# Nanobody interactions with an FCP1 homology domain

The target was an FCP1 homology domain-containing protein from Flavobacteriaceae, possibly a single domain of the full protein. Its binding site consisted almost entirely of loops, and the binder was a 120-residue nanobody.

Target sequence: MLILLDIDGVMVPAASWKRPEFENDGFPRFSRRAVFSLQKIISETGADILLTTSHKSSYSISEWKKIFSARGFQNLNIKRLNKNINNLNRREEIMKWVNKGNENSFVIIDDDKTLNNLPYNIKSKLVQPSATVGLNDELADSAIKILKSSERIAS

Starting nanobody: QVQLQESGGGLVQPGGSLRLSCAASGSSFSIVNTGWYRQDPGKGRELVALISPRGFTMYAGSVKGRFTISRDNAKNTVYLEMSSLKPEDTAVYYCNAQVRRGSGKLQDFWGQGTQVTVSS

Predicted complex (target, then binder):
Amino acid sequence: MLILLDIDGVMVPAASWKRPEFENDGFPRFSRRAVFSLQKIISETGADILLTTSHKSSYSISEWKKIFSARGFQNLNIKRLNKNINNLNRREEIMKWVNKGNENSFVIIDDDKTLNNLPYNIKSKLVQPSATVGLNDELADSAIKILKSSERIAS
Amino acid sequence: QVQLQESGGGLVQPGGSLRLSCAASGSSFSIVNTGWYRQDPGKGRELVALISPRGFTMYAGSVKGRFTISRDNAKNTVYLEMSSLKPEDTAVYYCNAQVRRGSGKLQDFWGQGTQVTVSS
């Protein structure tokens, strides 16, 4: 099971009037609601993280593990999409990954509007937060349902 | 102390473009983030865009896709490229730098502001 996880507008909501708080490591604090929501998904599914964020290549996997650990996510298995050298939009990056056929059970948690144009069978795996709100408990429940439904189907 | 020098504001027609610059100077500081904020008369400042030293960026929804924040580490300067400008983008634009002092306490420094006016 794999969570295709964005950070901007998901873990770090974009309040239009307020800068996010930064932690001592120089990365933004995750919203408390988003932390609880993501912890719930991981706890109920055992899913690993695949980072899709535009920042994915700015940090090593070891650095990403430290960033998440400092925000309440110990011992995560973290992967990331390949560096976006061809300036693909988010939909194109995700479809490139899907077309390699590496995982049957996944959920996409991402606010990006290009994802509205995903093919139906992939769009049905999308949990799309409002960028100003981020990941919440209702969306966490949807993500858990998607992950568990895909696992049963993929038998 | 950190000093911020803003430039690049002005009058532009709708659909036009501007580039704002924010040059940071001073000693004994570690910048955590740099951002652009804007203020309409009688309102508070709102975040437009920010960038961190490692390249984390964030945009207000109203400017996403039209504005681009960038940094030139060699010049210690942050830029806001504004395109497809609309009358509602009219405001005073302020540069802010949030810095860490040796105790870990964060402190804000503000520029003087630069007027951007989008009018036909």

Residues are numbered sequentially along each chain, not by an antibody scheme. Much of the site lay between target W17 and P28, a stretch mixing aromatic, polar and charged side chains, with target H55 and Y59 alongside.

Every structure and outcome here reflects a computational prediction of the interface, not a laboratory measurement. Each round applied one or two changes to the baseline, the best design up to that point.

## The CDR loops around target F22

Round 1 combined N33D in CDR1 with F56M in CDR2. Binder N33 had rested against target F22, and F56 against target F27, P28 and H55. The variant was predicted to engage the target far less strongly than the baseline did, and was dropped. It could not be placed reliably on the target. A charge beside a phenylalanine and the loss of an aromatic ring were both plausible costs.

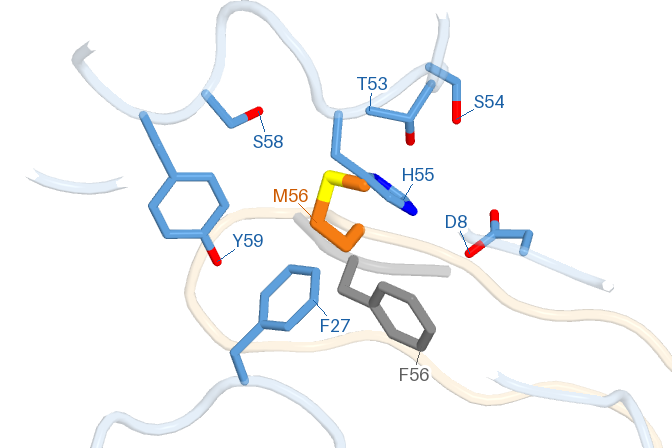
F56M overlaid on the earlier pose near target F27, H55 and Y59, with the old side chain gray, the new one orange and target residues blue. Throughout, dashed lines are the polar contacts of just the one model drawn; the text goes by what most predictions agree on, which may be fewer bonds.

Round 2 made the CDR3 change L106R, replacing a leucine that only grazed target F22. Carrying it, the binder was expected to bind worse than the baseline, which was retained. No dependable binding geometry emerged, so the contacts offered no explanation.

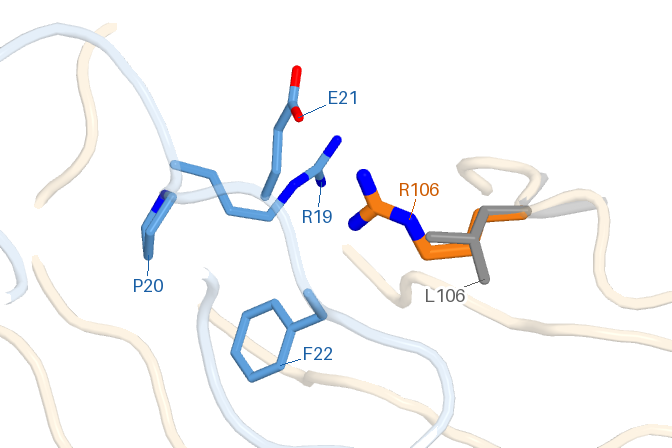
L106R superimposed on the earlier pose beside target R19, P20, E21 and F22.

Round 3 paired S52V with F56Y in CDR2. Binder S52 had lightly touched target F22 and G26, while F56 lay against target F27, P28 and H55. Following these changes, the binder was predicted to bind more strongly, and both were carried forward. V52 made only marginal contacts. Y56 kept the old ring's partners, reached target Y59 and formed a hydrogen bond to target D8. Adding a hydroxyl without sacrificing the ring probably helped, although the two changes were not tested separately.

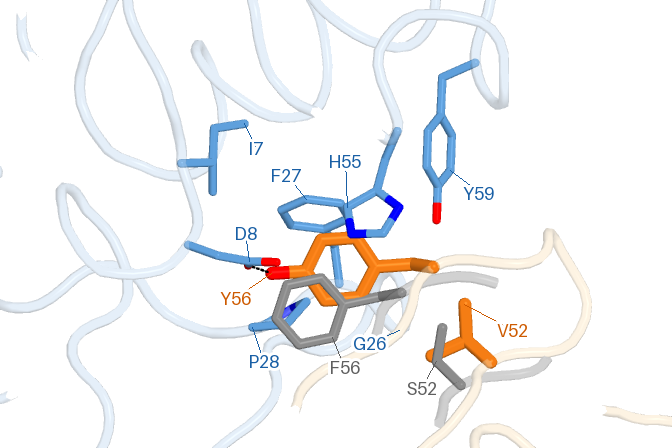
F56Y and S52V with target D8, G26, F27, P28, H55 and Y59.

Round 4 introduced N33V together with L106R. Both old residues had met target F22, N33 closely and L106 faintly. The variant was a stronger binder in the prediction and became the baseline. The nanobody shifted on the target, with V33 lying against target R19 and F22, and R106 hydrogen bonding to target N24 and the F22 backbone. Binder Y56 gained contact with target F22 and binder Q98 with target R19, while the backbone of binder T57 lost a hydrogen bond to target H55.

Valine plausibly suited the nonpolar ring of target F22. Because L106R alone had fared worse in an earlier background, its effect appeared to depend on the surrounding residues or the shifted pose.

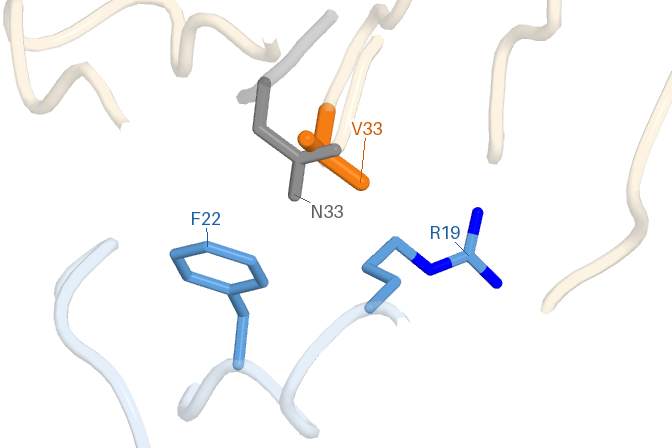
N33V beside target R19 and F22.

## CDR2 and the CDR3 contact at target N24

Round 5 combined the reversion V52S with R54L. By then binder V52 sat against target F22 and G26, and R54 only brushed target D25. The modelled complex held together more tightly than the baseline, and both changes were kept. S52 retained valine's partners and added a hydrogen bond to the target G26 backbone. L54 settled against target G26, F27 and Y59. The backbones of binder L54 and Y56 hydrogen bonded to target Y59, and Y56 also pressed against target D8. Leucine probably fitted this aromatic patch better than arginine, while serine could satisfy an exposed backbone group.

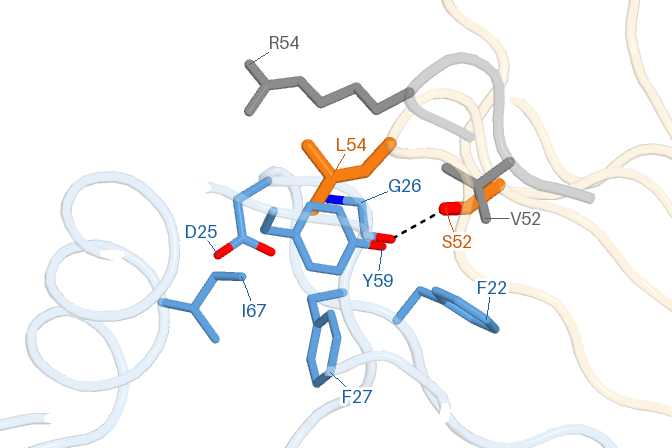
R54L and V52S among target F22, D25, G26, F27, Y59 and I67.

Round 6 tested G55A and T57P, at CDR2 residues in slight contact with target Y59 and H55, respectively. This variant was computed to engage the target far less strongly than the baseline did, and was discarded. Its placement was uncertain. Both changes restrict the backbone, so they may have distorted the turn presenting binder L54 and Y56.

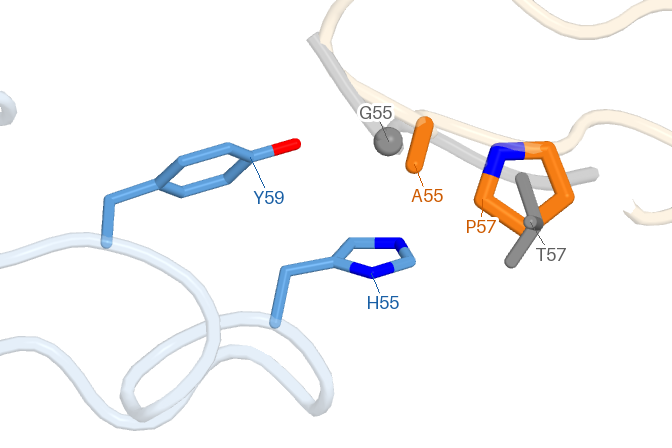
T57P and G55A near target H55 and Y59.

Round 7 made the CDR3 change R100K. The arginine had lain against target N24 and hydrogen bonded to it. With lysine, the binder was predicted to bind much like the baseline, and R100 stayed. K100 hardly reached target N24, suggesting that this hydrogen bond contributed little.

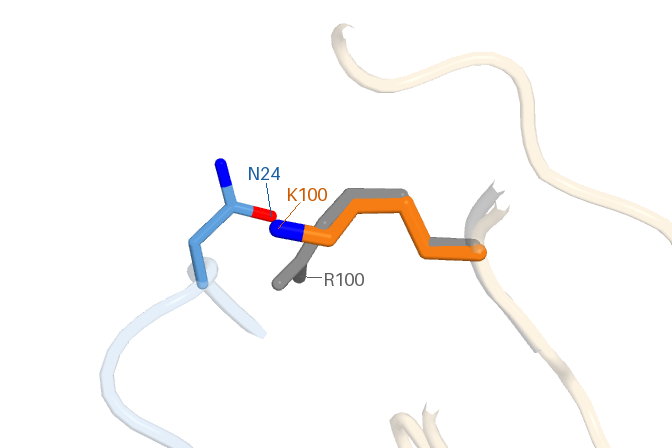
R100K next to target N24.

Round 8 paired L54V with Y56R. Binder L54 had contacted target G26, F27 and Y59, while Y56 bonded to target D8 and nestled among F22, F27, P28 and H55. After these changes, predicted binding was far weaker, and the baseline stood. No reliable pose was obtained. Valine may have been too short for its patch, and a flexible arginine was unlikely to reproduce the packing of a flat ring.

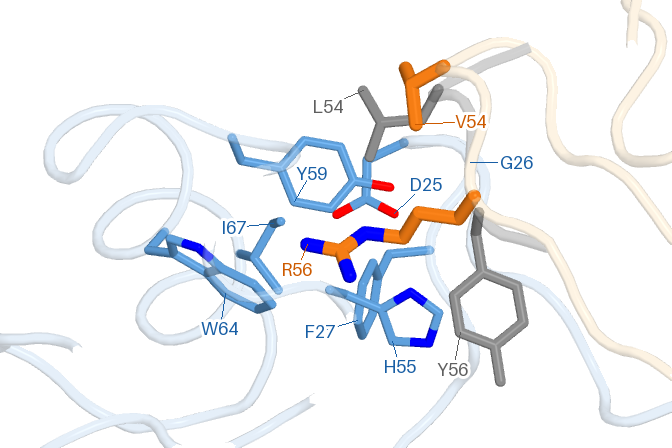
Y56R and L54V overlaid on the earlier pose near target G26, F27, H55, Y59 and I67.

Round 9 introduced P53S at a CDR2 position with no persistent target contact. The variant was predicted to be a stronger binder and became the baseline. S53 lightly touched target D25 and G26, and neighbouring binder L54 now reached I67 in a target helix. Serine's own contacts were so slight that the benefit may have been indirect, with removal of the proline letting the loop seat L54 more fully.

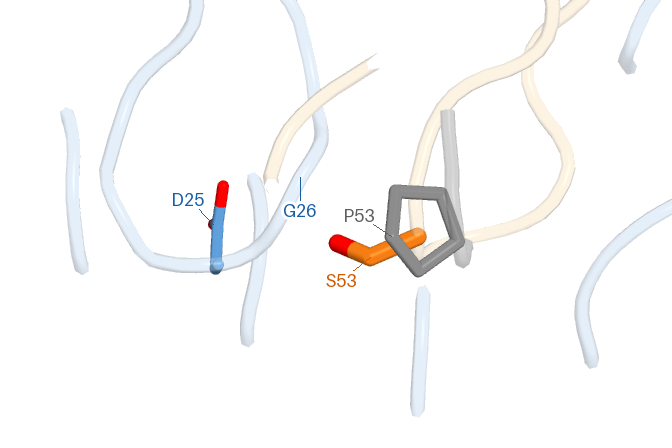
P53S beside target D25 and G26.

## Target R19 and the neighbouring aromatic surface

Round 10 combined S52G in CDR2 with Q98K in CDR3. Binder S52 had contacted target F22 and bonded to the G26 backbone, and Q98 had leaned on target R19. The computed complex was far less tight than the baseline, and neither change was kept. G52 only skimmed its partners, and K98 made no lasting contact. Target R19 also lost its contact with binder L50 and its hydrogen bond to binder N96, although new contacts formed elsewhere, including a backbone bond between binder L54 and target G26. Lysine may have repelled target R19, but loss of the serine could also have mattered.

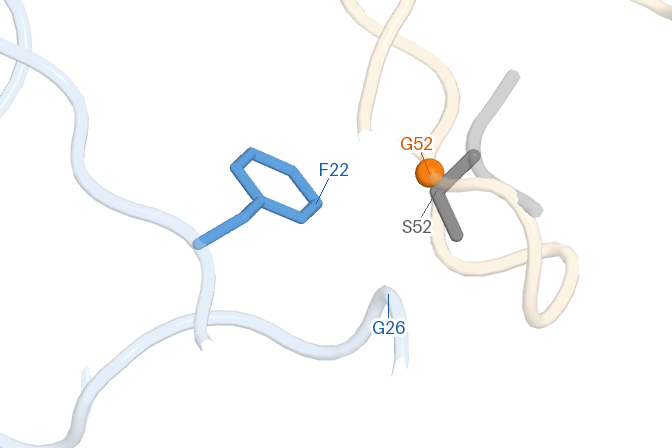
S52G with target F22 and G26.

Round 11 tested V32I in CDR1 with L54F. Binder V32 had rested on target F22, and L54 on target G26, F27, Y59 and I67. The variant was predicted to engage the target less strongly than the baseline did, and was set aside. I32 still met target F22. F54 extended to target D25 and E63 but lacked the backbone hydrogen bond to target Y59. The larger ring may have displaced the loop, in which case broader contact came at the expense of fit.

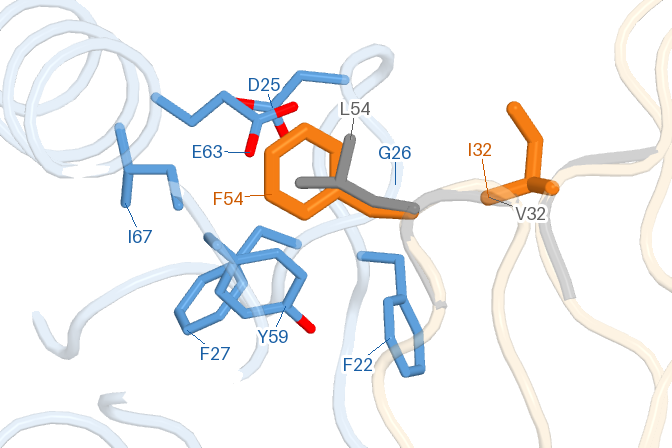
L54F and V32I among target F22, D25, F27, Y59, E63 and I67.

Round 12 made two CDR3 changes, N96K and R106H. Binder N96 had hydrogen bonded to target R19, and R106 to target N24 and the F22 backbone. Carrying both, the binder was expected to bind far worse than the baseline, which remained in place. H106 kept the bond to target N24 and lay against F22 without bonding to its backbone. K96 found no stable partner, binder L50 moved from target R19 to P20, and binder Y56 lost its packing against target D8. As in round 10, a lysine near target R19 coincided with lost contacts to that arginine, consistent with charge repulsion.

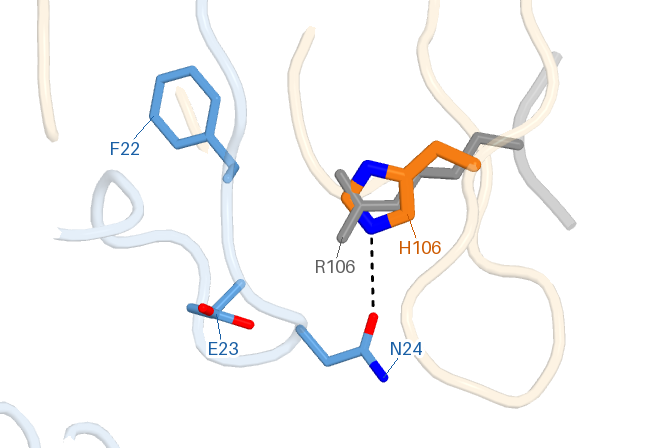
R106H near target F22, E23 and N24.

Round 13 paired L54E with Y56L. Binder L54 had occupied the patch formed by target F27, Y59 and I67, and Y56 had linked target D8 to the nearby rings. Following these changes, modelled binding was far weaker, and both were rejected. The nanobody had no well-defined position. Likely costs were a carboxylate on a largely nonpolar patch and the removal of tyrosine's ring and hydroxyl.

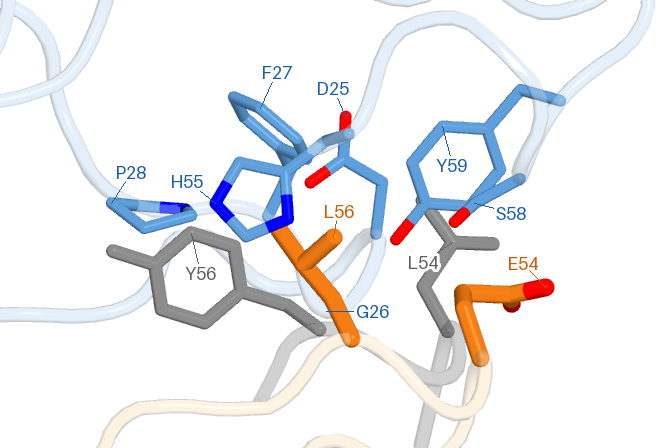
Y56L and L54E superimposed on the earlier pose near target D25, F27, P28, H55 and Y59.

## The periphery and centre of the interface

Round 14 introduced T57I and R100W. In this baseline, binder T57 only grazed target H55, and R100 only grazed target N24. The variant was a far weaker binder in the prediction and was not retained. I57 remained marginal, while W100 lay against target N24. Binder R106 lost its hydrogen bond to that residue, and binder L50 again exchanged target R19 for P20. The bulky tryptophan may have crowded out R106, though an effect of I57 on CDR2 could not be excluded.

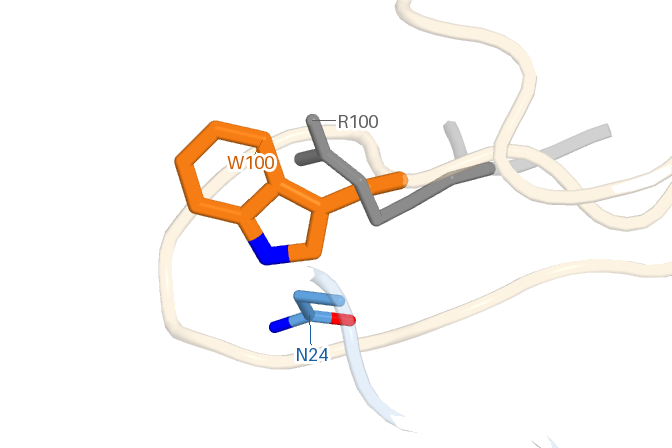
R100W beside target N24.

Round 15 combined Y56N with Y59L in the binder's CDR2. Y56 had hydrogen bonded to target D8 amid F22, F27, P28 and H55, whereas the binder's own Y59 had no regular target contact. The complex was predicted to be far less tight than the baseline, which was kept. No trustworthy arrangement was found. Asparagine was probably too small to replace the ring, and the other change may have weakened support for the loop.

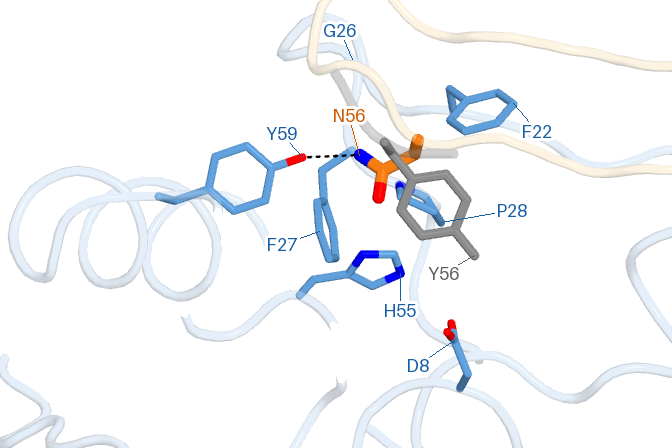
Y56N with target D8, F22, F27, P28, H55 and Y59.

Round 16 tested S52F with L54M. Binder S52 had fitted against target F22 and G26, and L54 against target G26, F27, Y59 and I67. The variant was computed to engage the target far less strongly than the baseline did, and was dropped. Its binding mode was unresolved. Position 52 had accommodated serine and valine, so phenylalanine may have exceeded the space, while methionine's share remained unknown.

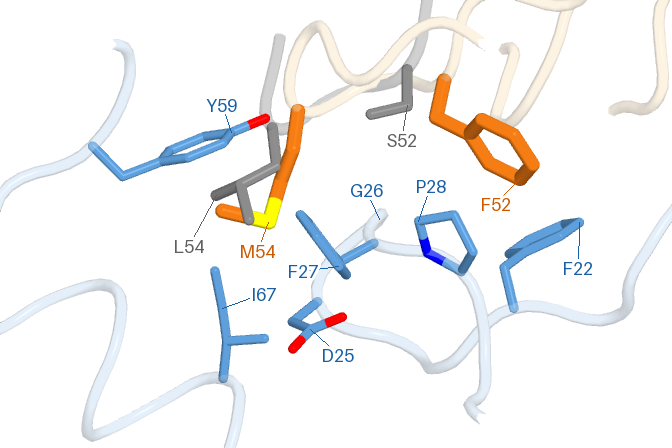
L54M and S52F among target F22, G26, F27, Y59 and I67.

Round 17 made the single CDR2 change L50Y, at a leucine lying against target R19 and F22. With tyrosine there, the binder was predicted to bind far worse than the baseline, and leucine stayed. Y50 kept both partners and added target P20. However, binder Y56, M58 and Q98 lost their packing against target D8, P20 and R19, respectively. The larger side chain probably acted as a wedge, gaining contact at its neighbours' expense.

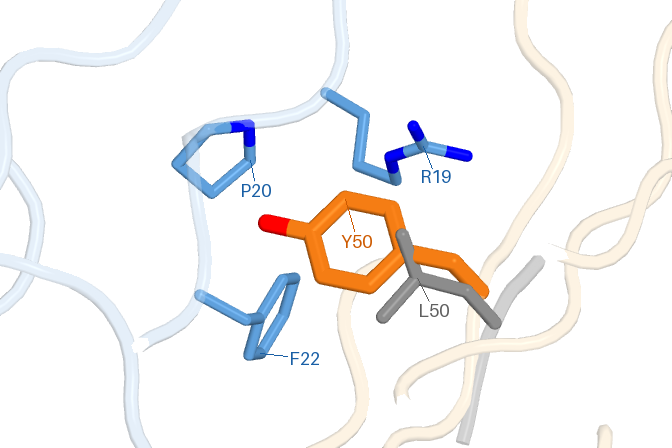
L50Y beside target R19, P20 and F22.

## The interface as a whole

The best design was the baseline established in round 9, carrying N33V, P53S, R54L, F56Y and L106R. It was predicted to bind far better than the starting nanobody, and its interface was modelled with confidence.

Final nanobody: QVQLQESGGGLVQPGGSLRLSCAASGSSFSIVVTGWYRQDPGKGRELVALISSLGYTMYAGSVKGRFTISRDNAKNTVYLEMSSLKPEDTAVYYCNAQVRRGSGKRQDFWGQGTQVTVSS

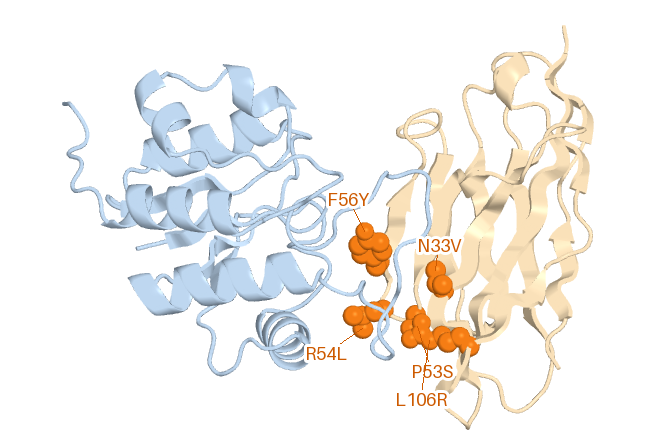
The final complex, with the target pale blue, the binder pale orange and side chains that differ from the start shown as orange spheres.

The predictions favored an interface centred on CDR2. Tyrosine at binder position 56 combined ring packing with a hydrogen bond to target D8, and leucine at 54 covered target F27, Y59 and I67. Serine at 52 bonded to the target G26 backbone, and serine was preferred to proline at 53. Compact nonpolar binder residues V32, V33 and L50 surrounded target F22, with M58 against target P20. Binder N96, Q98 and D108 gave target R19 neutral polar partners and a salt bridge. Binder R106 bonded to target N24 and the F22 backbone, but was favored only when introduced with V33.

The predictions disfavored tyrosine at binder position 50. With less certainty, because the changes came in pairs, they also argued against losing the ring at 56, placing lysine near target R19, putting charge at 33 or 54, removing the side chain at 52, restricting the backbone at 55 and 57, and adding large aromatics at 52, 54 or 100.